An arginine on a loop, just ahead of a helix, marks the site that an antibody Fv faces on this target, a reductase from Lactobacillaceae.

Target sequence: MLVRYRKDYQKIALGLLSLVKDLRKDNRFMEEMDWALANDWPIFLWKDMDDSHFIGIVILEIGDCYVLIRRLSFTPSERTGHNIFSLLDGVHDQYPHKRLMGTLATQPIISMWERNNE

Starting binder: VH: EVQLVESGGGLVKPGGSLRLSCAASGFTFDDYDMHWVRQTPEKRLEWVATIEDDGNYKYFPDSVKGRFTISRDNAKNSLYLQMNSLRAEDTAVYYCARALDPGSGYGEFIMGVWGQGTTVTVSS VL: DIVMTQTPLSLSVTPGQPASISCKSSQRLPGRKNFLDINWYLQKPGQSPQLLIYYASYRASGVPDRFSGSGSGTDFTLKISRVEAEDVGVYYCMQSLKLPLTFGGGTKVEIK

Predicted complex (target, then binder):
Amino acid sequence: MLVRYRKDYQKIALGLLSLVKDLRKDNRFMEEMDWALANDWPIFLWKDMDDSHFIGIVILEIGDCYVLIRRLSFTPSERTGHNIFSLLDGVHDQYPHKRLMGTLATQPIISMWERNNE
Amino acid sequence: EVQLVESGGGLVKPGGSLRLSCAASGFTFDDYDMHWVRQTPEKRLEWVATIEDDGNYKYFPDSVKGRFTISRDNAKNSLYLQMNSLRAEDTAVYYCARALDPGSGYGEFIMGVWGQGTTVTVSS
Amino acid sequence: DIVMTQTPLSLSVTPGQPASISCKSSQRLPGRKNFLDINWYLQKPGQSPQLLIYYASYRASGVPDRFSGSGSGTDFTLKISRVEAEDVGVYYCMQSLKLPLTFGGGTKVEIK
Repeated sequence: MLVRYRKDYQKIALGLLSLVKDLRKDNRFMEEMDWALANDWPIFLWKDMDDSHFIGIVILEIGDCYVLIRRLSFTPSERTGHNIFSLLDGVHDQYPHKRLMGTLATQPIISMWERNNE
Repeated sequence: EVQLVESGGGLVKPGGSLRLSCAASGFTFDDYDMHWVRQTPEKRLEWVATIEDDGNYKYFPDSVKGRFTISRDNAKNSLYLQMNSLRAEDTAVYYCARALDPGSGYGEFIMGVWGQGTTVTVSS
Repeated sequence: DIVMTQTPLSLSVTPGQPASISCKSSQRLPGRKNFLDINWYLQKPGQSPQLLIYYASYRASGVPDRFSGSGSGTDFTLKISRVEAEDVGVYYCMQSLKLPLTFGGGTKVEIK
């Protein structure tokens, strides 16, 4: 389930962001977090229902008619279609009147999610 | 074009060791998780190992854990499987496979592209 | 471990006729109908496996639309609407939900 970011989750959130390929490769995950917070972009963690650990993170950019999925990351063993679509369902529930959109990196899974929501 | 070419297969006695290589071309190698999958003489497919794009995370089934090591050299576009303490049941065609998608969080455990295979025979 | 069981073990089909292959998992796979961590591969004679269907129902690039996948829970199906000579080979399902990744035993498809 989605849990809204709080400052006491910072260490866990940075750990999850460090798993994003371009953020890890250049050690830019700290800058990405700071940038999201400075712009008041919503940050959510994904909590595993079985063991109550945070296994995923999403950073959103909210527009007038859309929600842009800027960053999406799960721990390596949890990168499954089920977990990703459950997270996207949760984001849609938070913003039910807005359309989900992706970046160049995230748009393929968003498009699949959209087609499946018939 | 995307190509994966395995090499290093051969005949080896039980308890021996063998190192397989996979040469990758036609894509940005360091963006993709990579896999080894083997096909037994009975034509069953068995997952053998996975390595994450930067080499930090590695996964194995219990049947090979502790005997096999997976590694990659992103500068050389190469994937490796070191097989130690080989057993008769390790006899198979070994395939190198690329994940379906480099995107974060999906398709990483789906073999999107497969190599030609290299044959390992473990026999006395 | 999630065990994947395929039926039938082999299938002889008259060209142009439909074919259906079943795959069953030992555990319920969570997810939506027709969007699950189940994938299908085809190994043509003398070739390596190739991806046909991923996430239960999505065709891989270049796969003809006569191939379709469906399923939910523990029951998954690959259908070929009109079998052609080039469709012969062994079809494997694979679950990608949990490690270890596991394959079905295969279904051999032949032309009659």

Every structure and outcome here is a model's prediction, plausible but untested by experiment. Numbering runs sequentially along each chain rather than by an antibody scheme. Binder residues are marked heavy or light, and each step is compared with the baseline, the best design so far.

Q: Is heavy D33W + heavy S104G a gain, a loss or neutral for binding?

A: A predicted gain, and the new baseline. In CDR-H1, heavy D33 only grazes target K21, whereas tryptophan rests against target P76. Heavy position 104 trades a faint contact with target L72 for one with R79. An aromatic ring on proline may outweigh the lost salt bridge between heavy E52 and target R79, though neither substitution is tested alone.

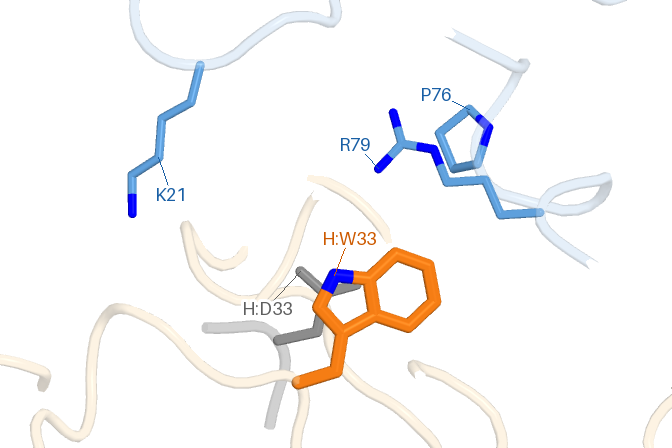
Heavy D33W near target K21, P76 and R79, with the old side chain gray, the new one orange and the target's residues blue. Dashes in these pictures mark polar contacts in a single prediction; the discussion ignores those that don't recur across predictions.

Q: Were the binder to carry light Y55F + light S96G, how would it fare?

A: Likely on par with the baseline, which stays. Phenylalanine covers target G81 and M112 as light Y55 does, suggesting that the hydroxyl adds little. Light position 96 brushes target T80 either way.

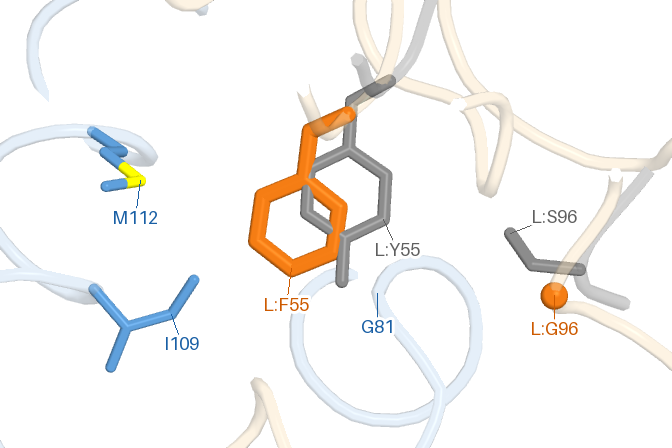
Light Y55F + light S96G with target G81, I109 and M112.

Q: Does light Y54W bind more tightly or more loosely than the baseline?

A: Far more loosely, by prediction. Light Y54, a framework residue, just reaches target M112. With tryptophan the binder cannot be placed reliably, perhaps because the larger ring lacks room.

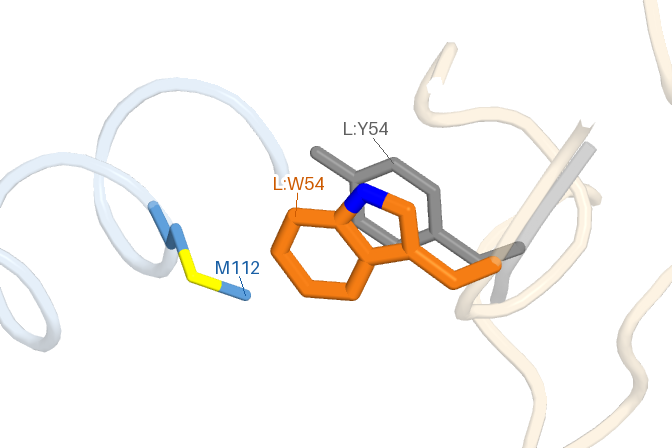
Light Y54W beside target M112.

Q: What does heavy D30G do to the strength of the complex?

A: Nothing notable is predicted, and the baseline stays. This CDR-H1 position hydrogen-bonds to target K21 through its backbone, which glycine can do too.

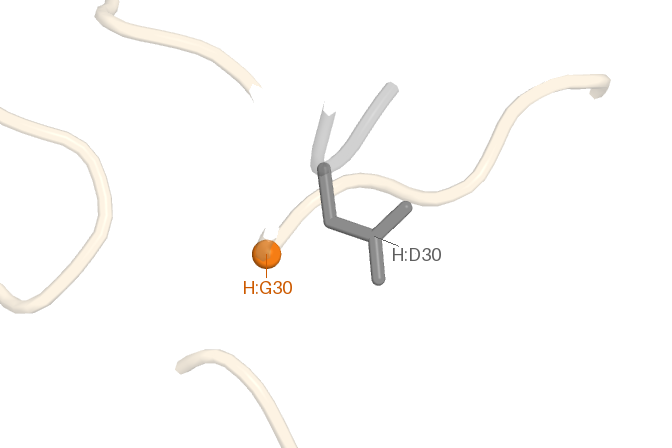
Heavy D30G, with no target residue near enough to draw.

Q: Gain, loss or neutral: which describes heavy D54S + light D37N?

A: A large predicted loss, with no dependable model of the complex. In the baseline, heavy D54 forms a salt bridge with target R24, while light D37 sits against target T80 and hydrogen-bonds to the backbone of G81 and H82. A negative charge suits both an arginine and the start of a helix, so either removal could be responsible.

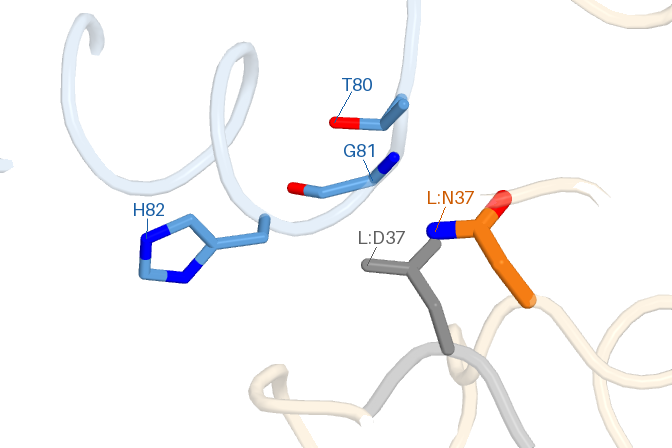
Light D37N with target T80, G81 and H82.

Q: How would a binder carrying heavy Y106V + light G31N fare?

A: Likely worse than the baseline. In CDR-H3, valine still meets target I84 and I109, but offers less hydrophobic surface than tyrosine. Light position 31 also gives up its slight touch on target H82, so the cause remains uncertain.

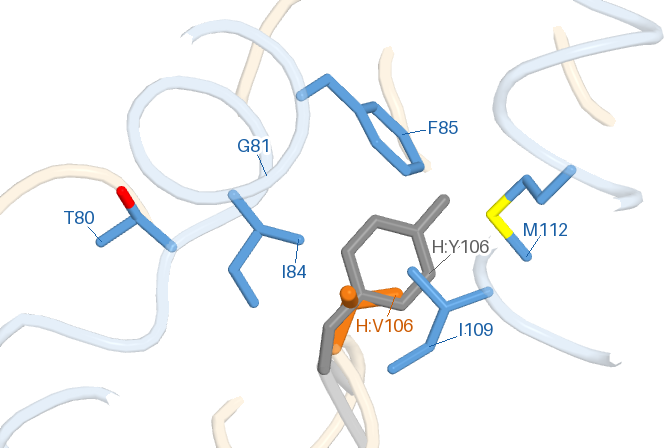
Heavy Y106V among target residues including I84, F85 and I109.

Q: Is binding tighter or looser with heavy Y59L + light G31S + light R32I + light Y55Q?

A: Predicted to be far looser, with no clear placement. Isoleucine cannot reproduce light R32's salt bridge to target D89 or its hydrogen bonds to N116 and N117. Glutamine removes the light Y55 ring from target G81 and M112. These seem likelier causes than the other two positions, whose baseline contacts are marginal.

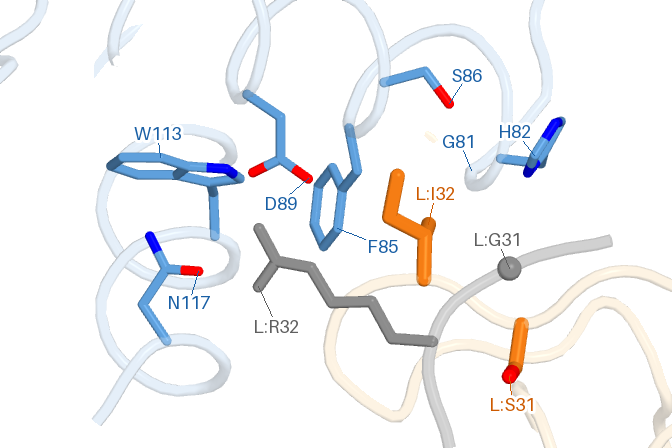
Light R32I + light G31S near target H82, D89 and N117.

Q: What does heavy E108D + heavy F109T + light P30Q + light Y58Q do to the complex?

A: It is expected to weaken it greatly, and the new contacts are unresolved. In the baseline, heavy E108 pairs with target R79, heavy F109 lies on target S77, light P30 on target H82, and light Y58 on target M112 and R115. Shortening the acid and replacing three rings with polar side chains could disturb any of these.

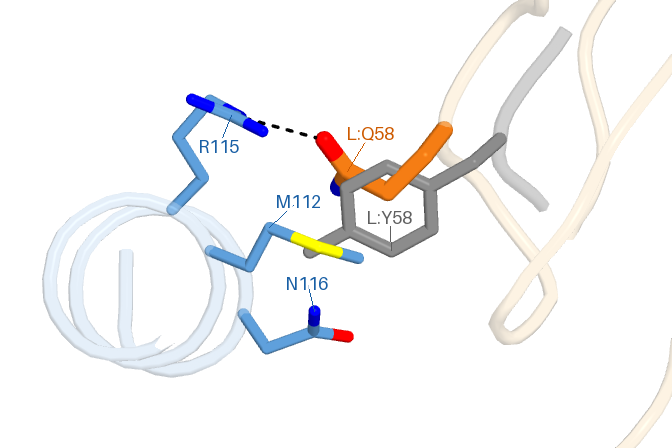
Light Y58Q with target M112, R115 and N116.

Q: Is heavy G103S a gain, a loss or neutral?

A: A large predicted gain, and it joins the baseline. Glycine has no lasting target contact, and serine only brushes target R79, too little to explain the result. Elsewhere, heavy Y106 exchanges target I109 for F74 and R79, and light F35 exchanges target G81 for M112. Serine is less flexible than glycine and may steady CDR-H3 in a useful shape.

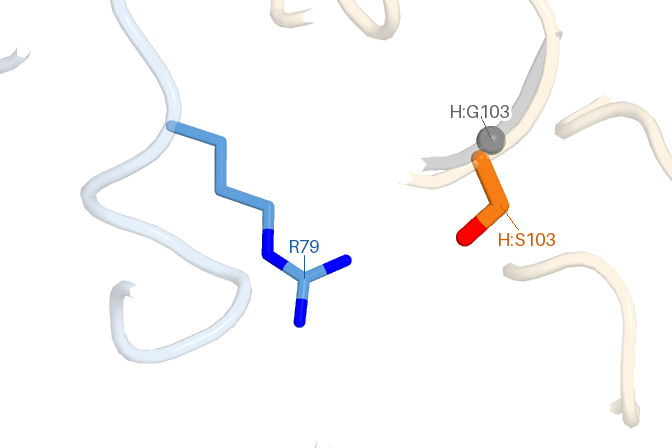
Heavy G103S beside target R79.

Q: Were the binder to carry heavy D54Y + heavy Y106W + light P30Y + light F35Y, how would it fare?

A: Likely worse than the baseline. Heavy W106 adds target I109 to its contacts, and light Y30 gains a backbone hydrogen bond with target H82. However, heavy Y54 lies against target K21 and R24 without the former salt bridge, and light Y35 leaves target F85, M112, W113 and N116. Its hydroxyl may suit that largely hydrophobic patch poorly.

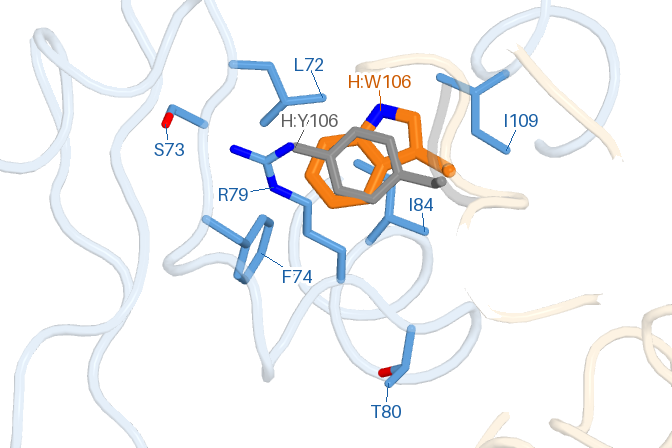
Heavy Y106W among target L72, F74, R79, I84 and I109.

Q: Does heavy Y57M + heavy Y106K + light G31V + light Y58K bind more tightly or more loosely?

A: Far more loosely in the model, which settles on no arrangement. The substitutions remove rings from target P76 (heavy Y57), target M112 (light Y58) and the target patch of L72, F74, R79 and I84 (heavy Y106). Lysine seems especially ill suited to that patch, being a positive charge among hydrophobic residues and an arginine, but its effect is not isolated.

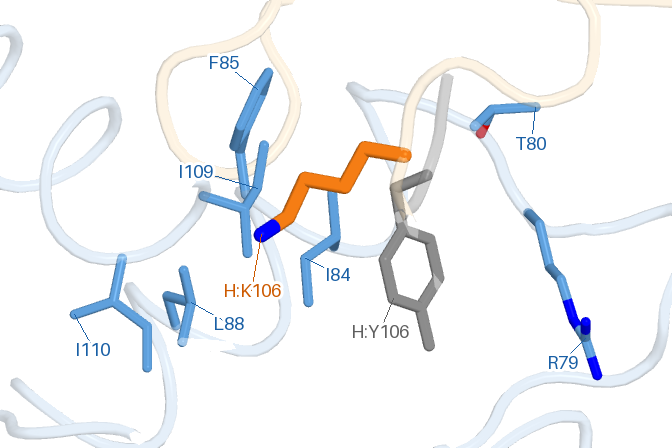
Heavy Y106K laid onto the earlier design's pose, near target R79, I84 and I109.

Q: What does heavy F109L do to the strength of the complex?

A: It is predicted to weaken it. Phenylalanine presses on target S77, whereas leucine merely skims S77, R79 and T80. Light F35 also loses target W113 and N116 while regaining G81, and light Y55 loses target F85. The flat CDR-H3 ring may therefore help position the light chain.

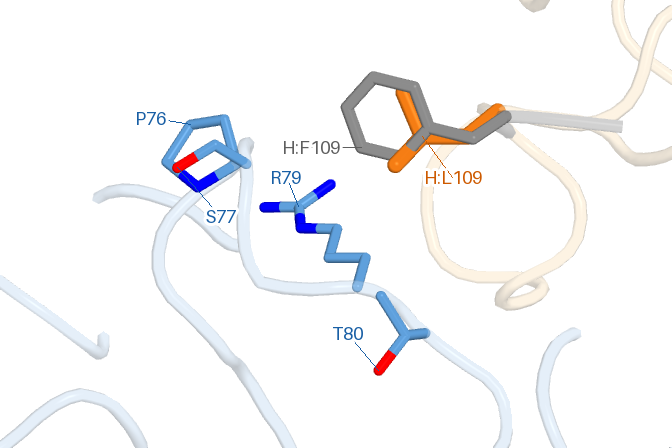
Heavy F109L with target P76, S77, R79 and T80.

Q: Which label fits heavy D53R + light P30S: gain, loss or neutral?

A: A large predicted loss. Heavy D53 in CDR-H2 forms a salt bridge with target K21, while arginine brings a positive charge close to target R79. Light S30 replaces proline's packing on target H82 with a hydrogen bond. Charge reversal is the more plausible cause, though both may contribute.

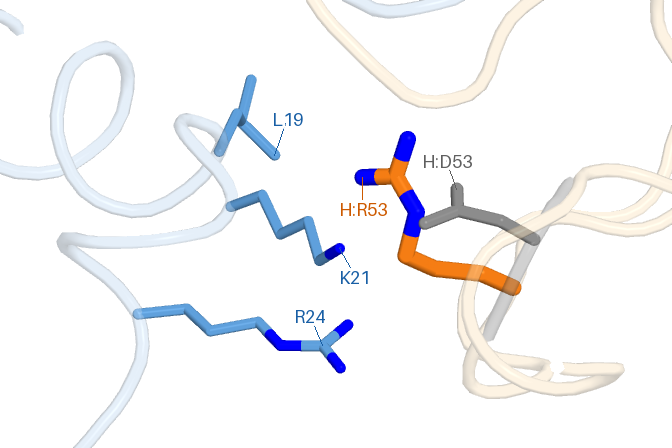
Heavy D53R with target L19, K21 and R24.

Q: How would heavy Y106L + light Y55S fare against the baseline?

A: Likely far worse, and its position on the target is uncertain. Heavy Y106 covers target L72, F74, R79 and I84, and light Y55 covers target G81, F85, I109 and M112. Smaller side chains probably cannot span this broad, mostly nonpolar surface.

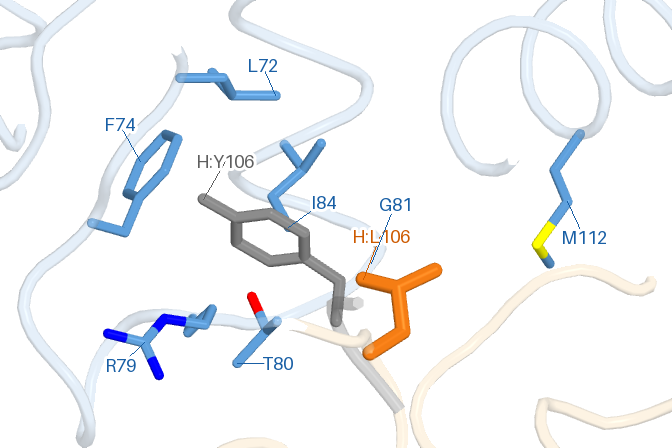
Heavy Y106L near target L72, F74, R79 and I84.

Q: Would you expect tighter or looser binding from heavy D31K + light L97M?

A: Looser, by prediction. Heavy D31 pairs with target K21, but lysine, sharing that residue's charge, finds no stable partner. The neighboring backbone bond from heavy D30 disappears too. In CDR-L3, methionine gives up leucine's contact with target H82 and only grazes T80, so both substitutions may cost something.

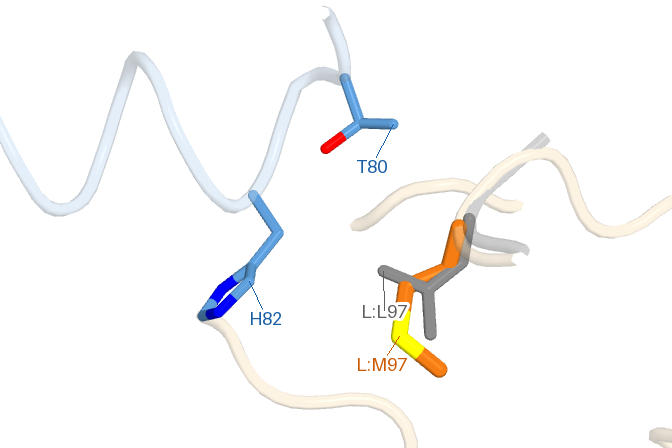
Light L97M with target T80 and H82.

Q: What does heavy S103I + light F35L + light D37N + light Y54L do to the complex?

A: It is computed to weaken it sharply, leaving no trustworthy structure. The favorable heavy S103 goes, along with the light F35 and Y54 rings around target M112 and the light D37 charge beside target G81 and H82. Light D37N now appears in two large losses, which is suggestive but not proof.

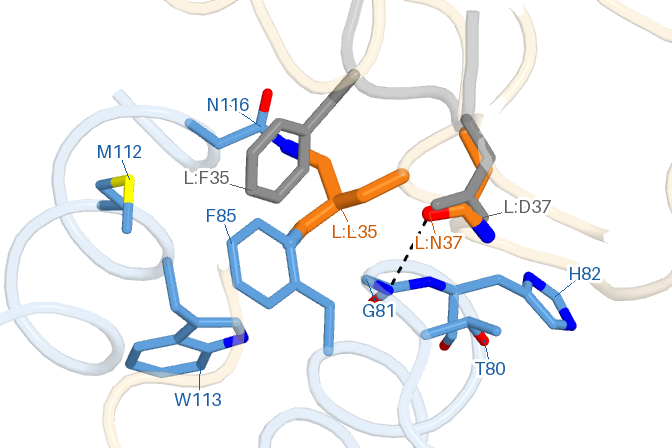
Light F35L + light D37N near target G81, H82, F85 and M112.

Q: Is heavy E52D + heavy D101G + light L36A + light Y54T a gain, a loss or neutral?

A: A predicted gain, and the new baseline. The first three positions make no sustained target contact before or after, and light T54 touches target M112 less than tyrosine does. The benefit may be indirect: heavy P102 now meets target A105, and heavy Y106 moves from target L72, F74 and R79 to P108 and I109. No single substitution can take the credit.

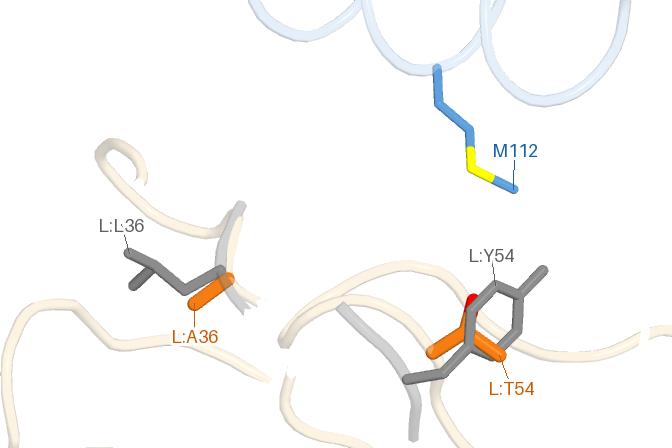
Light Y54T + light L36A with target M112.

This last variant is the best of the series, predicted to be far better than the start. It carries heavy D33W + E52D + D101G + G103S + S104G and light L36A + Y54T.

Final binder: VH: EVQLVESGGGLVKPGGSLRLSCAASGFTFDDYWMHWVRQTPEKRLEWVATIDDDGNYKYFPDSVKGRFTISRDNAKNSLYLQMNSLRAEDTAVYYCARALGPSGGYGEFIMGVWGQGTTVTVSS VL: DIVMTQTPLSLSVTPGQPASISCKSSQRLPGRKNFADINWYLQKPGQSPQLLITYASYRASGVPDRFSGSGSGTDFTLKISRVEAEDVGVYYCMQSLKLPLTFGGGTKVEIK

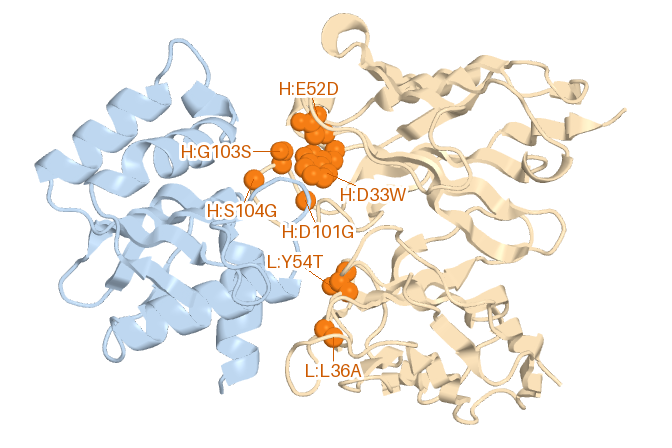
The whole final complex, with the target pale blue, the binder pale orange and side chains that differ from the start as orange spheres.

The predictions favor a binder that matches the target's charges: acids at heavy 53 and 54 for target K21, glutamate at heavy 108 for target R79, and arginine at light 32 for target D89. Aspartate at light 37 suits the target backbone at G81 and H82.

They also favor aromatic side chains across the site. Heavy W33, Y57, Y59 and F109 line the target loop around P76 and S77, heavy Y106 covers target P108 and I109, and light F35, Y55 and Y58 cover the target's helical surface around G81, F85 and M112. Single substitutions support serine over glycine at heavy 103 and phenylalanine over leucine at heavy 109, while most other preferences rest on grouped changes.

The predictions argue against positive charges facing target K21 or R79, small or polar replacements for these aromatic residues, and tryptophan at light 54, where the smaller threonine is tolerated.